Biochemist: The target is a methylase from Pseudomonadota: MHQEKPYSQACENNKPFILEKLSLVFNTPGTILEVGTGTGQHAVHFARHLPHLTWQPSDHPDNYQLCRPWLEDTGLTNILAPVPLNVVDTEWPIPDIQGAFSANTAHIMAWEEVVAMFSGLAQRLREGQAFCLYGPFNYNGTWTSESNRQFDQYLRARNAHMGIRHIEDMHDMAARIGLVLESDFDMPANNRLLVWRKR

The starting minibinder is: QNKPYLPEIEEYLEKIIDLLEKDYANDDEGQKLAVFLKADLDALKAGKGYEEFEREFPLEKIKNMYDAFKAEAKEMR

Predicted complex (target, then binder):
């Protein structure tokens, strides 16, 4: 039965700029876990253009199949079937990984889930391996644009656990877990690509 | 079923969504907000969730949101 592809304009807008950074960070063969694959547009784009990588899509158990129409239409051999992943679980149903990527997840998850994602990745990444995290972040107690401010205020009004995270809180949390912020790349649309390195 | 501000709330939500789609087309957070507001608008038009929505987003707050985006969009031009 035919199933139409889900669509995210944000993925289309940001994928070429994210790809550029990922090609620098993930420059050796390996399996990359994507946390929060969503529609699958990133997974397909990055697996196609970074053929040295094996891409492991994942998402919350309630949503991990959303990306299937995109994945099934590719002909790619370096992209794995999506797995259900709840970051708060002790066991993650994933293969051995050499890196991780997540886009636009940290402001949607509760803070405790952000911590669980970082902790789970730190347990599974080896020294020197990277986690790349893309999205908006607050600096020095404030927003970097009016659109980020309005978006943050909307999220917090709808769900008190959501919101744009402060880079300082992210840094402090990650350091206690053994992930060091190596790079903070300025990206279009007032977003960042953060490179966290396992120590 | 008394929803005194519903027509004006719907009107302003439509205006905010249109503004975001047109003037914030390349702004990821603006586009994501538009998607969320469309879901809220659809629920309201289906007769669902007015009391909960109006509690968090009374008409005056919605108007202020529109004015803030409108002002920023004007500066971007």
């Amino acid at each position: 039965m035919h199933q139409e592809k889900p669509y995210s304009q944000a993925c289309e807008n940001n994928k070429p700029f994210i790809l550029e950074k990922l090609s620098l960070v993930f420059n050796t063969p390996g399996t990359i876990l994507e946390v929060g694959t969503g529609t699958g547009q990133h997974a397909v784009h990055f697996a196609r253009h970074l053929p040295h990588l094996t891409w492991q899509p994942s998402d919350h158990p309630d949503n991990y199949q959303l990306c299937r129409p995109w994945l099934e239409d590719t002909g790619l051999t370096n992209i794995l079937a999506p797995v259900p992943l709840n970051v708060v679980d002790t066991e993650w149903p994933i293969p051995d990984i050499q890196g991780a990527f997540s886009a636009n997840t940290a402001h949607i998850m509760a803070w405790e889930e952000v911590v669980a994602m970082f902790s789970g990745l730190a347990q599974r990444l080896r020294e020197g391996q990277a986690f790349c995290l893309y999205g908006p972040f607050n600096y020095n107690g404030t927003w970097t644009s009016e659109s980020n401010r309005q978006f943050d205020q909307y999220l917090r009004a709808r769900n008190a656990h959501m919101g744009i995270r402060h880079i300082e809180d992210m840094h402090d949390m990650a350091a206690r877990i053994g992930l060091v912020l190596e790079s903070d790349f300025d990206m279009p649309a007032n977003n960042r690509l953060l490179v966290w390195r396992k120590r | 079923q008394n929803k005194p501000y519903l027509p004006e709330i719907e009107e302003y939500l439509e205006k905010i969504i249109d503004l975001l789609e047109k003037d914030y087309a390349n702004d990821d957070e603006g586009q994501k907000l538009a998607v969320f507001l469309k879901a809220d608008l659809d629920a309201l038009k289906a007769g669902k969730g007015y009391e909960e929505f109006e509690r968090e987003f009374p008409l005056e707050k919605i108007k202020n949101m529109y004015d803030a985006f409108k002002a920023e969009a004007k500066e971007m031009r």

All structures and outcomes here come from computed predictions of the interface, not from measurements. What happens with F36→V in the binder?

Structural biologist: Predicted affinity is lower. F36, in helix 2, lies against the target's F151 and Y154, and with valine the binder cannot be placed reliably. The small branched side chain probably falls short of those rings.

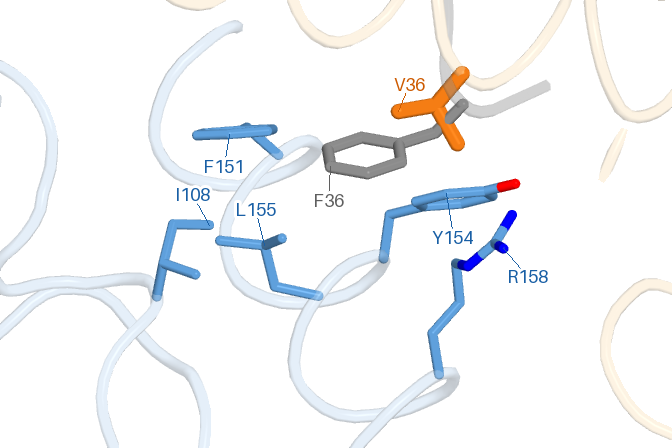
F36→V near target F151 and Y154, with the old side chain gray, the new one orange and target residues blue. Dashes in these pictures mark polar contacts in a single prediction; some don't hold up in repeat predictions, and the text doesn't count them.

Biochemist: What about F69→D, in helix 4?

Structural biologist: It lowers predicted affinity. The ring rests on target S147 and Q150, whereas aspartate leaves the binding mode uncertain. A short, charged group likely cannot cover that surface.

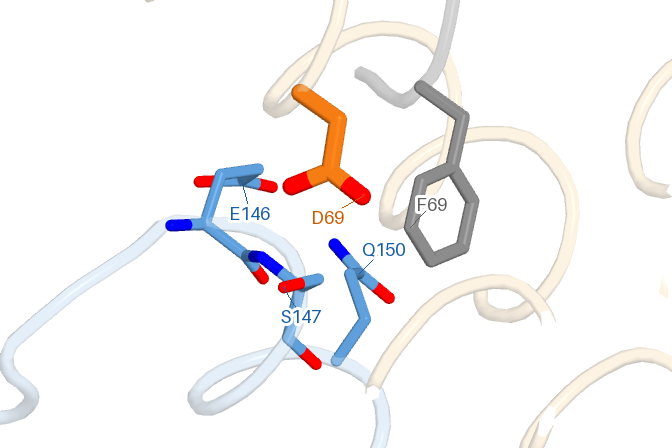
F69→D overlaid on the earlier design's pose, beside target E146, S147 and Q150.

Biochemist: And M65→D, in the same helix?

Structural biologist: Predicted affinity is essentially unchanged. Methionine only grazes target Q150, while aspartate sits against it and forms a hydrogen bond. The cost of stripping water from the charge may cancel that gain. M65 stays.

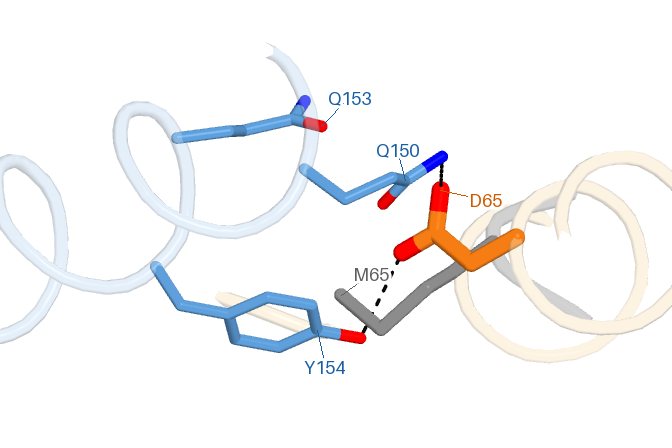
M65→D with target Q150, Q153 and Y154.

Biochemist: How does F57→D fare?

Structural biologist: This candidate has lower predicted affinity. From a binder loop, F57 contacts target Y154, A157 and R158. Aspartate might seem a natural partner for the arginine, but no dependable arrangement emerges, suggesting that the ring's broad surface matters more.

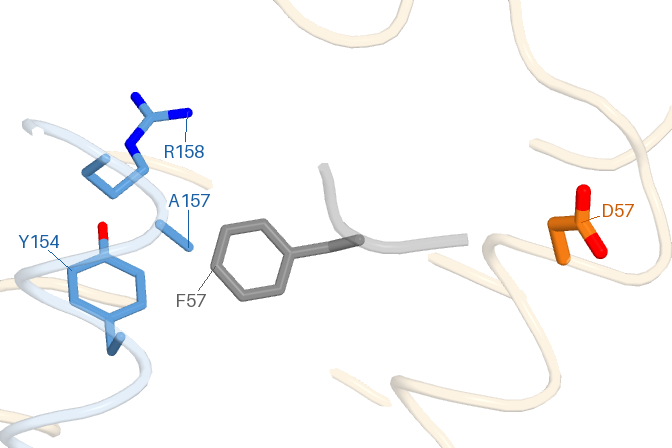
F57→D overlaid on the earlier design's pose, beside target Y154, A157 and R158.

Biochemist: What does Y24→S do?

Structural biologist: Predicted affinity drops. This loop tyrosine leans on target S147, and with serine the docking becomes uncertain. Serine keeps a hydroxyl, so the missing ring is the likely cause.

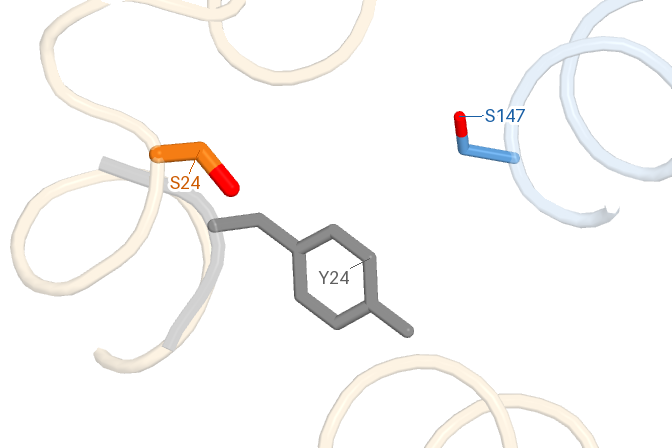
Y24→S beside target S147.

Biochemist: And K32→E, in helix 2?

Structural biologist: Predicted affinity is much higher, and this becomes the working design. Lysine hydrogen-bonds to target N104; glutamate bonds to target H107 instead. Both touch target F151, which binder L33 now reaches too. A carboxylate may suit the histidine's surroundings better than a positive charge does.

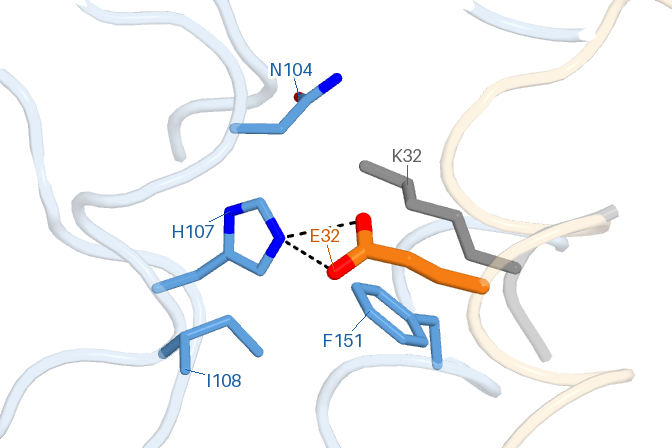
K32→E among target N104, H107, I108 and F151.

Biochemist: What comes of A25→L?

Structural biologist: There is little change in predicted affinity, so alanine stays. Either residue in this loop makes a backbone hydrogen bond to target N13. Leucine adds contact with target Q9, apparently to little benefit.

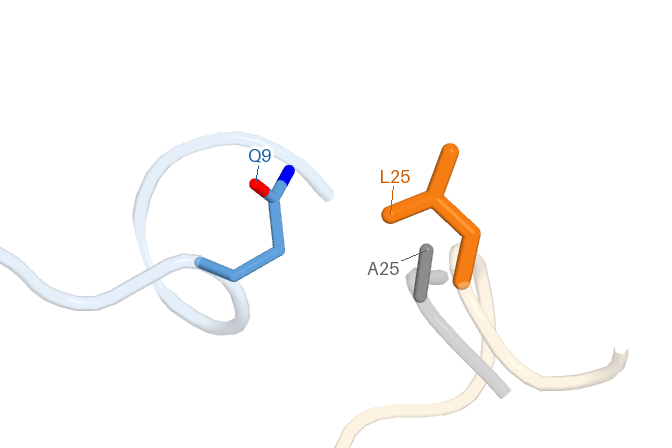
A25→L beside target Q9.

Biochemist: How about E29→V, in helix 2?

Structural biologist: It raises predicted affinity and joins E32 in the working design. Valine gives up glutamate's hydrogen bond to target N191 but keeps the target contacts at P136 and F151, adding S147 and N148. Binder M65 also meets target Y154. A compact nonpolar group probably fits here without the cost of burying a charge.

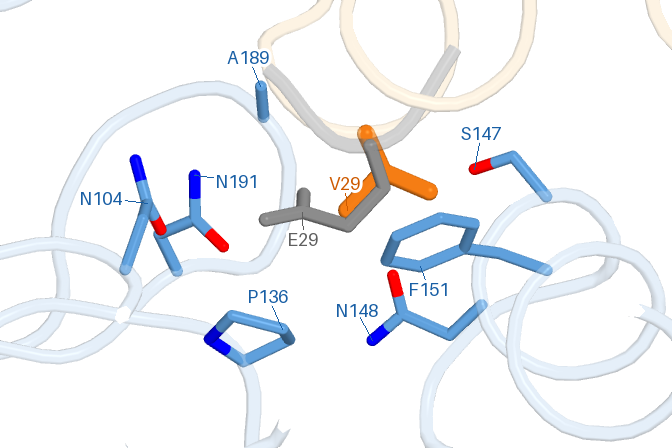
E29→V among target P136, S147, N148, F151 and N191.

Biochemist: What happens with E32→D?

Structural biologist: Predicted affinity is lower. Aspartate still touches target F151 but loses H107. Binder V29 also parts from target S147 and N148, and binder M65 from target Y154. Since the charge is the same, glutamate's extra reach seems to matter.

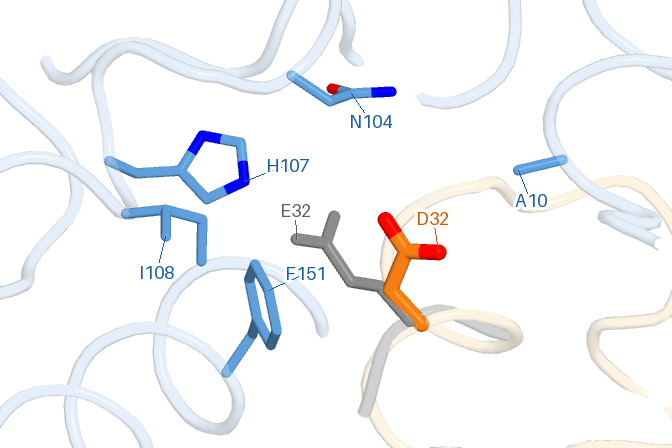
E32→D with target N104, H107 and F151.

Biochemist: And E32→L?

Structural biologist: That also lowers predicted affinity, so E32 stays. Leucine nestles against target A10, N104 and F151 but cannot hydrogen-bond to H107. Binder D28 loses packing with target N14, as does binder V29 with target S147 and N148. Nonpolar contact appears a poor substitute for the histidine bond.

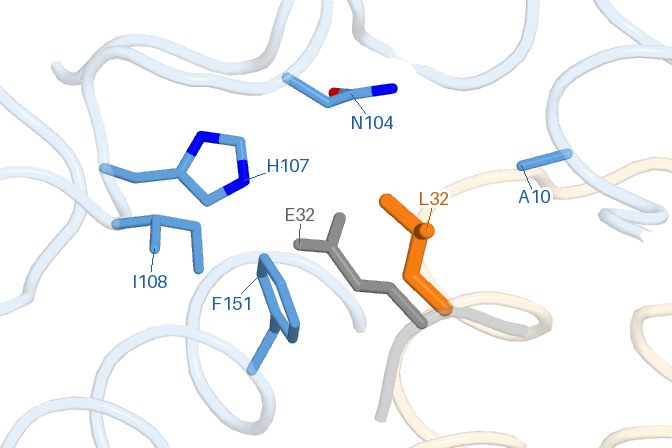
E32→L with target A10, N104, H107 and F151.

Biochemist: What does the replacement F69→Y do?

Structural biologist: Predicted affinity falls. Tyrosine preserves the contacts with target S147 and Q150 and adds a hydrogen bond to the S147 backbone, but binder V29 loses touch with that serine. The hydroxyl may nudge the neighboring packing out of place.

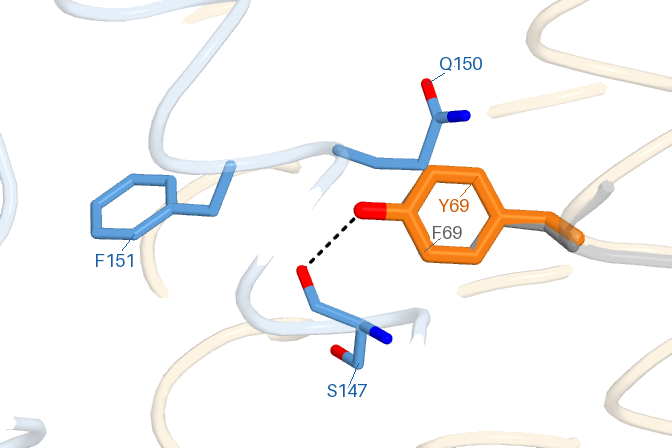
F69→Y beside target S147, Q150 and F151.

Biochemist: How does F36→G compare?

Structural biologist: Its predicted affinity is lower. In the working design, F36 spans target I108, F151, Y154 and L155; glycine offers only a backbone hydrogen bond to Y154. Binder V29 and Q31 lose contacts too. As with valine, this hydrophobic patch is probably left underfilled, and glycine may also loosen the helix.

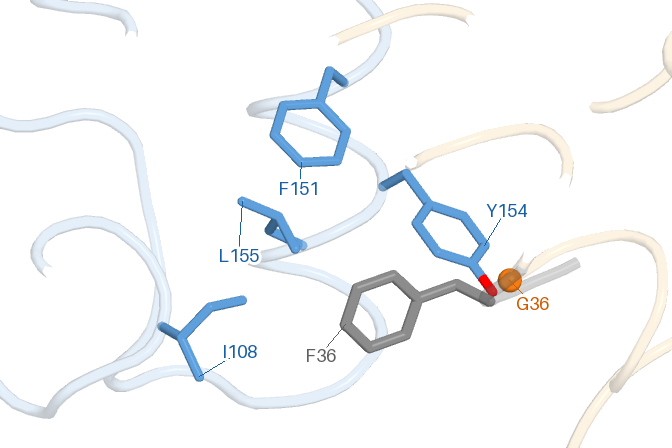
F36→G among target I108, F151, Y154 and L155.

Biochemist: What about N26→D?

Structural biologist: Predicted affinity stays about level, and the replacement is not kept. Both loop residues merely brush target N13 and A189. Binder E56 gains contact with target R158, without evident benefit.

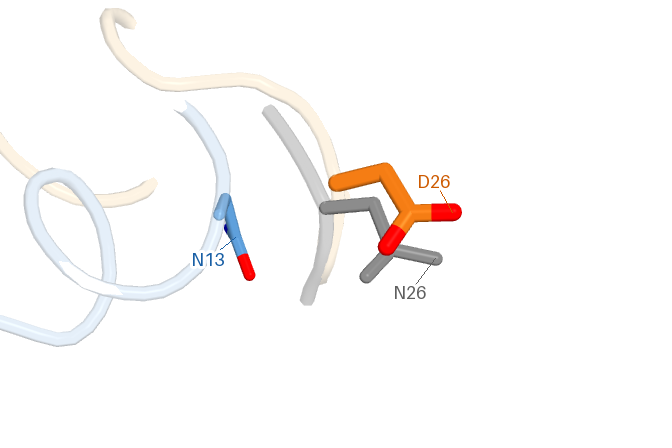
N26→D beside target N13.

Biochemist: And D28→R, in helix 2?

Structural biologist: Predicted affinity is far lower. Aspartate hydrogen-bonds to target N14, Y134 and N191, while arginine loses those bonds and just lies against target A10 and N104. Binder Q31 also separates from target Q9, and binder M65 from target Y154. This polar site seems to need a short hydrogen-bond acceptor, and arginine is a long donor.

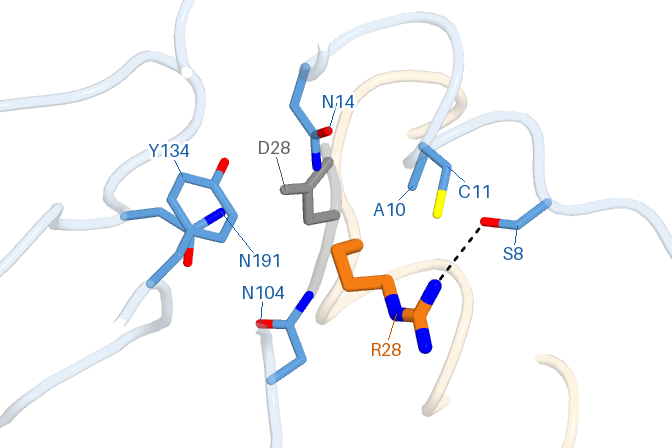
D28→R among target A10, N14, N104, Y134 and N191.

Biochemist: What comes of N26→K?

Structural biologist: Higher predicted affinity, so the working design takes the lysine. Like asparagine, it only skims target N13 and A189, and binder E72 loses its hydrogen bond to the backbone of target E146. The contacts do not explain this gain.

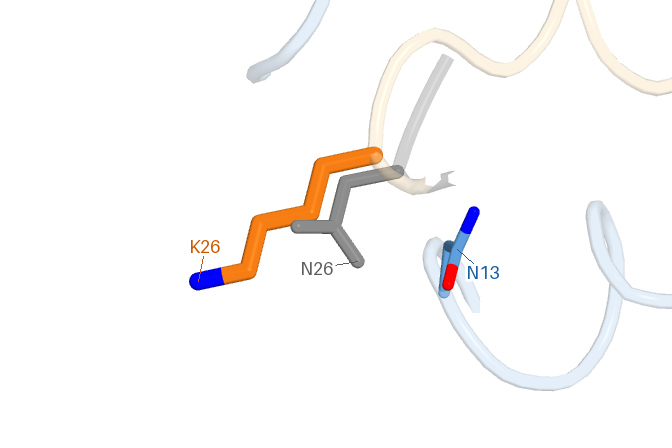
N26→K beside target N13.

Biochemist: Which candidate is best overall?

Structural biologist: The one carrying K32→E, E29→V and N26→K, with far higher predicted affinity than the start: QNKPYLPEIEEYLEKIIDLLEKDYAKDDVGQELAVFLKADLDALKAGKGYEEFEREFPLEKIKNMYDAFKAEAKEMR

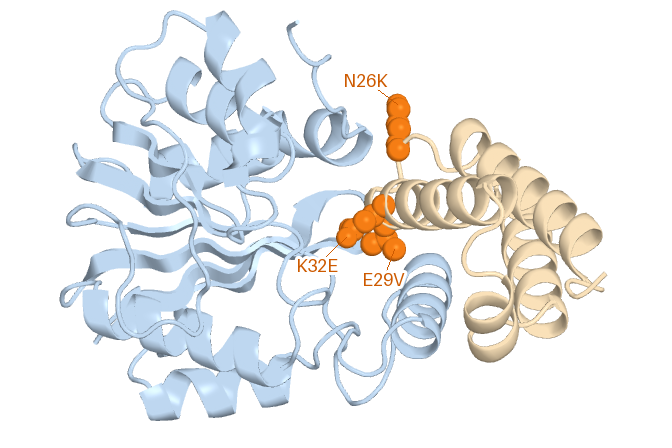
The whole final complex, with the target pale blue, the binder pale orange and side chains that differ from the start as orange spheres.

Biochemist: So what does this target want from a binder?

Structural biologist: The predictions favor an interface built around binder helix 2. Position 28 suits a short acid bonding to target N14, Y134 and N191, and position 29 a compact nonpolar group against target P136 and F151. Position 32 suits an acid long enough to reach target H107, and position 36 a large aromatic over the target's patch around F151 and Y154.

Outside that helix, they favor keeping the binder's rings at Y24, F57 and F69, and, for unclear reasons, lysine at 26. Binder positions 25 and 65 tolerate the replacements tried.

They argue against trading those rings for small side chains, adding a hydroxyl at 69, putting arginine at 28, or using lysine, aspartate or leucine at 32. An extra hydrogen bond does not guarantee higher predicted affinity, so check what each replacement does to the packing around it.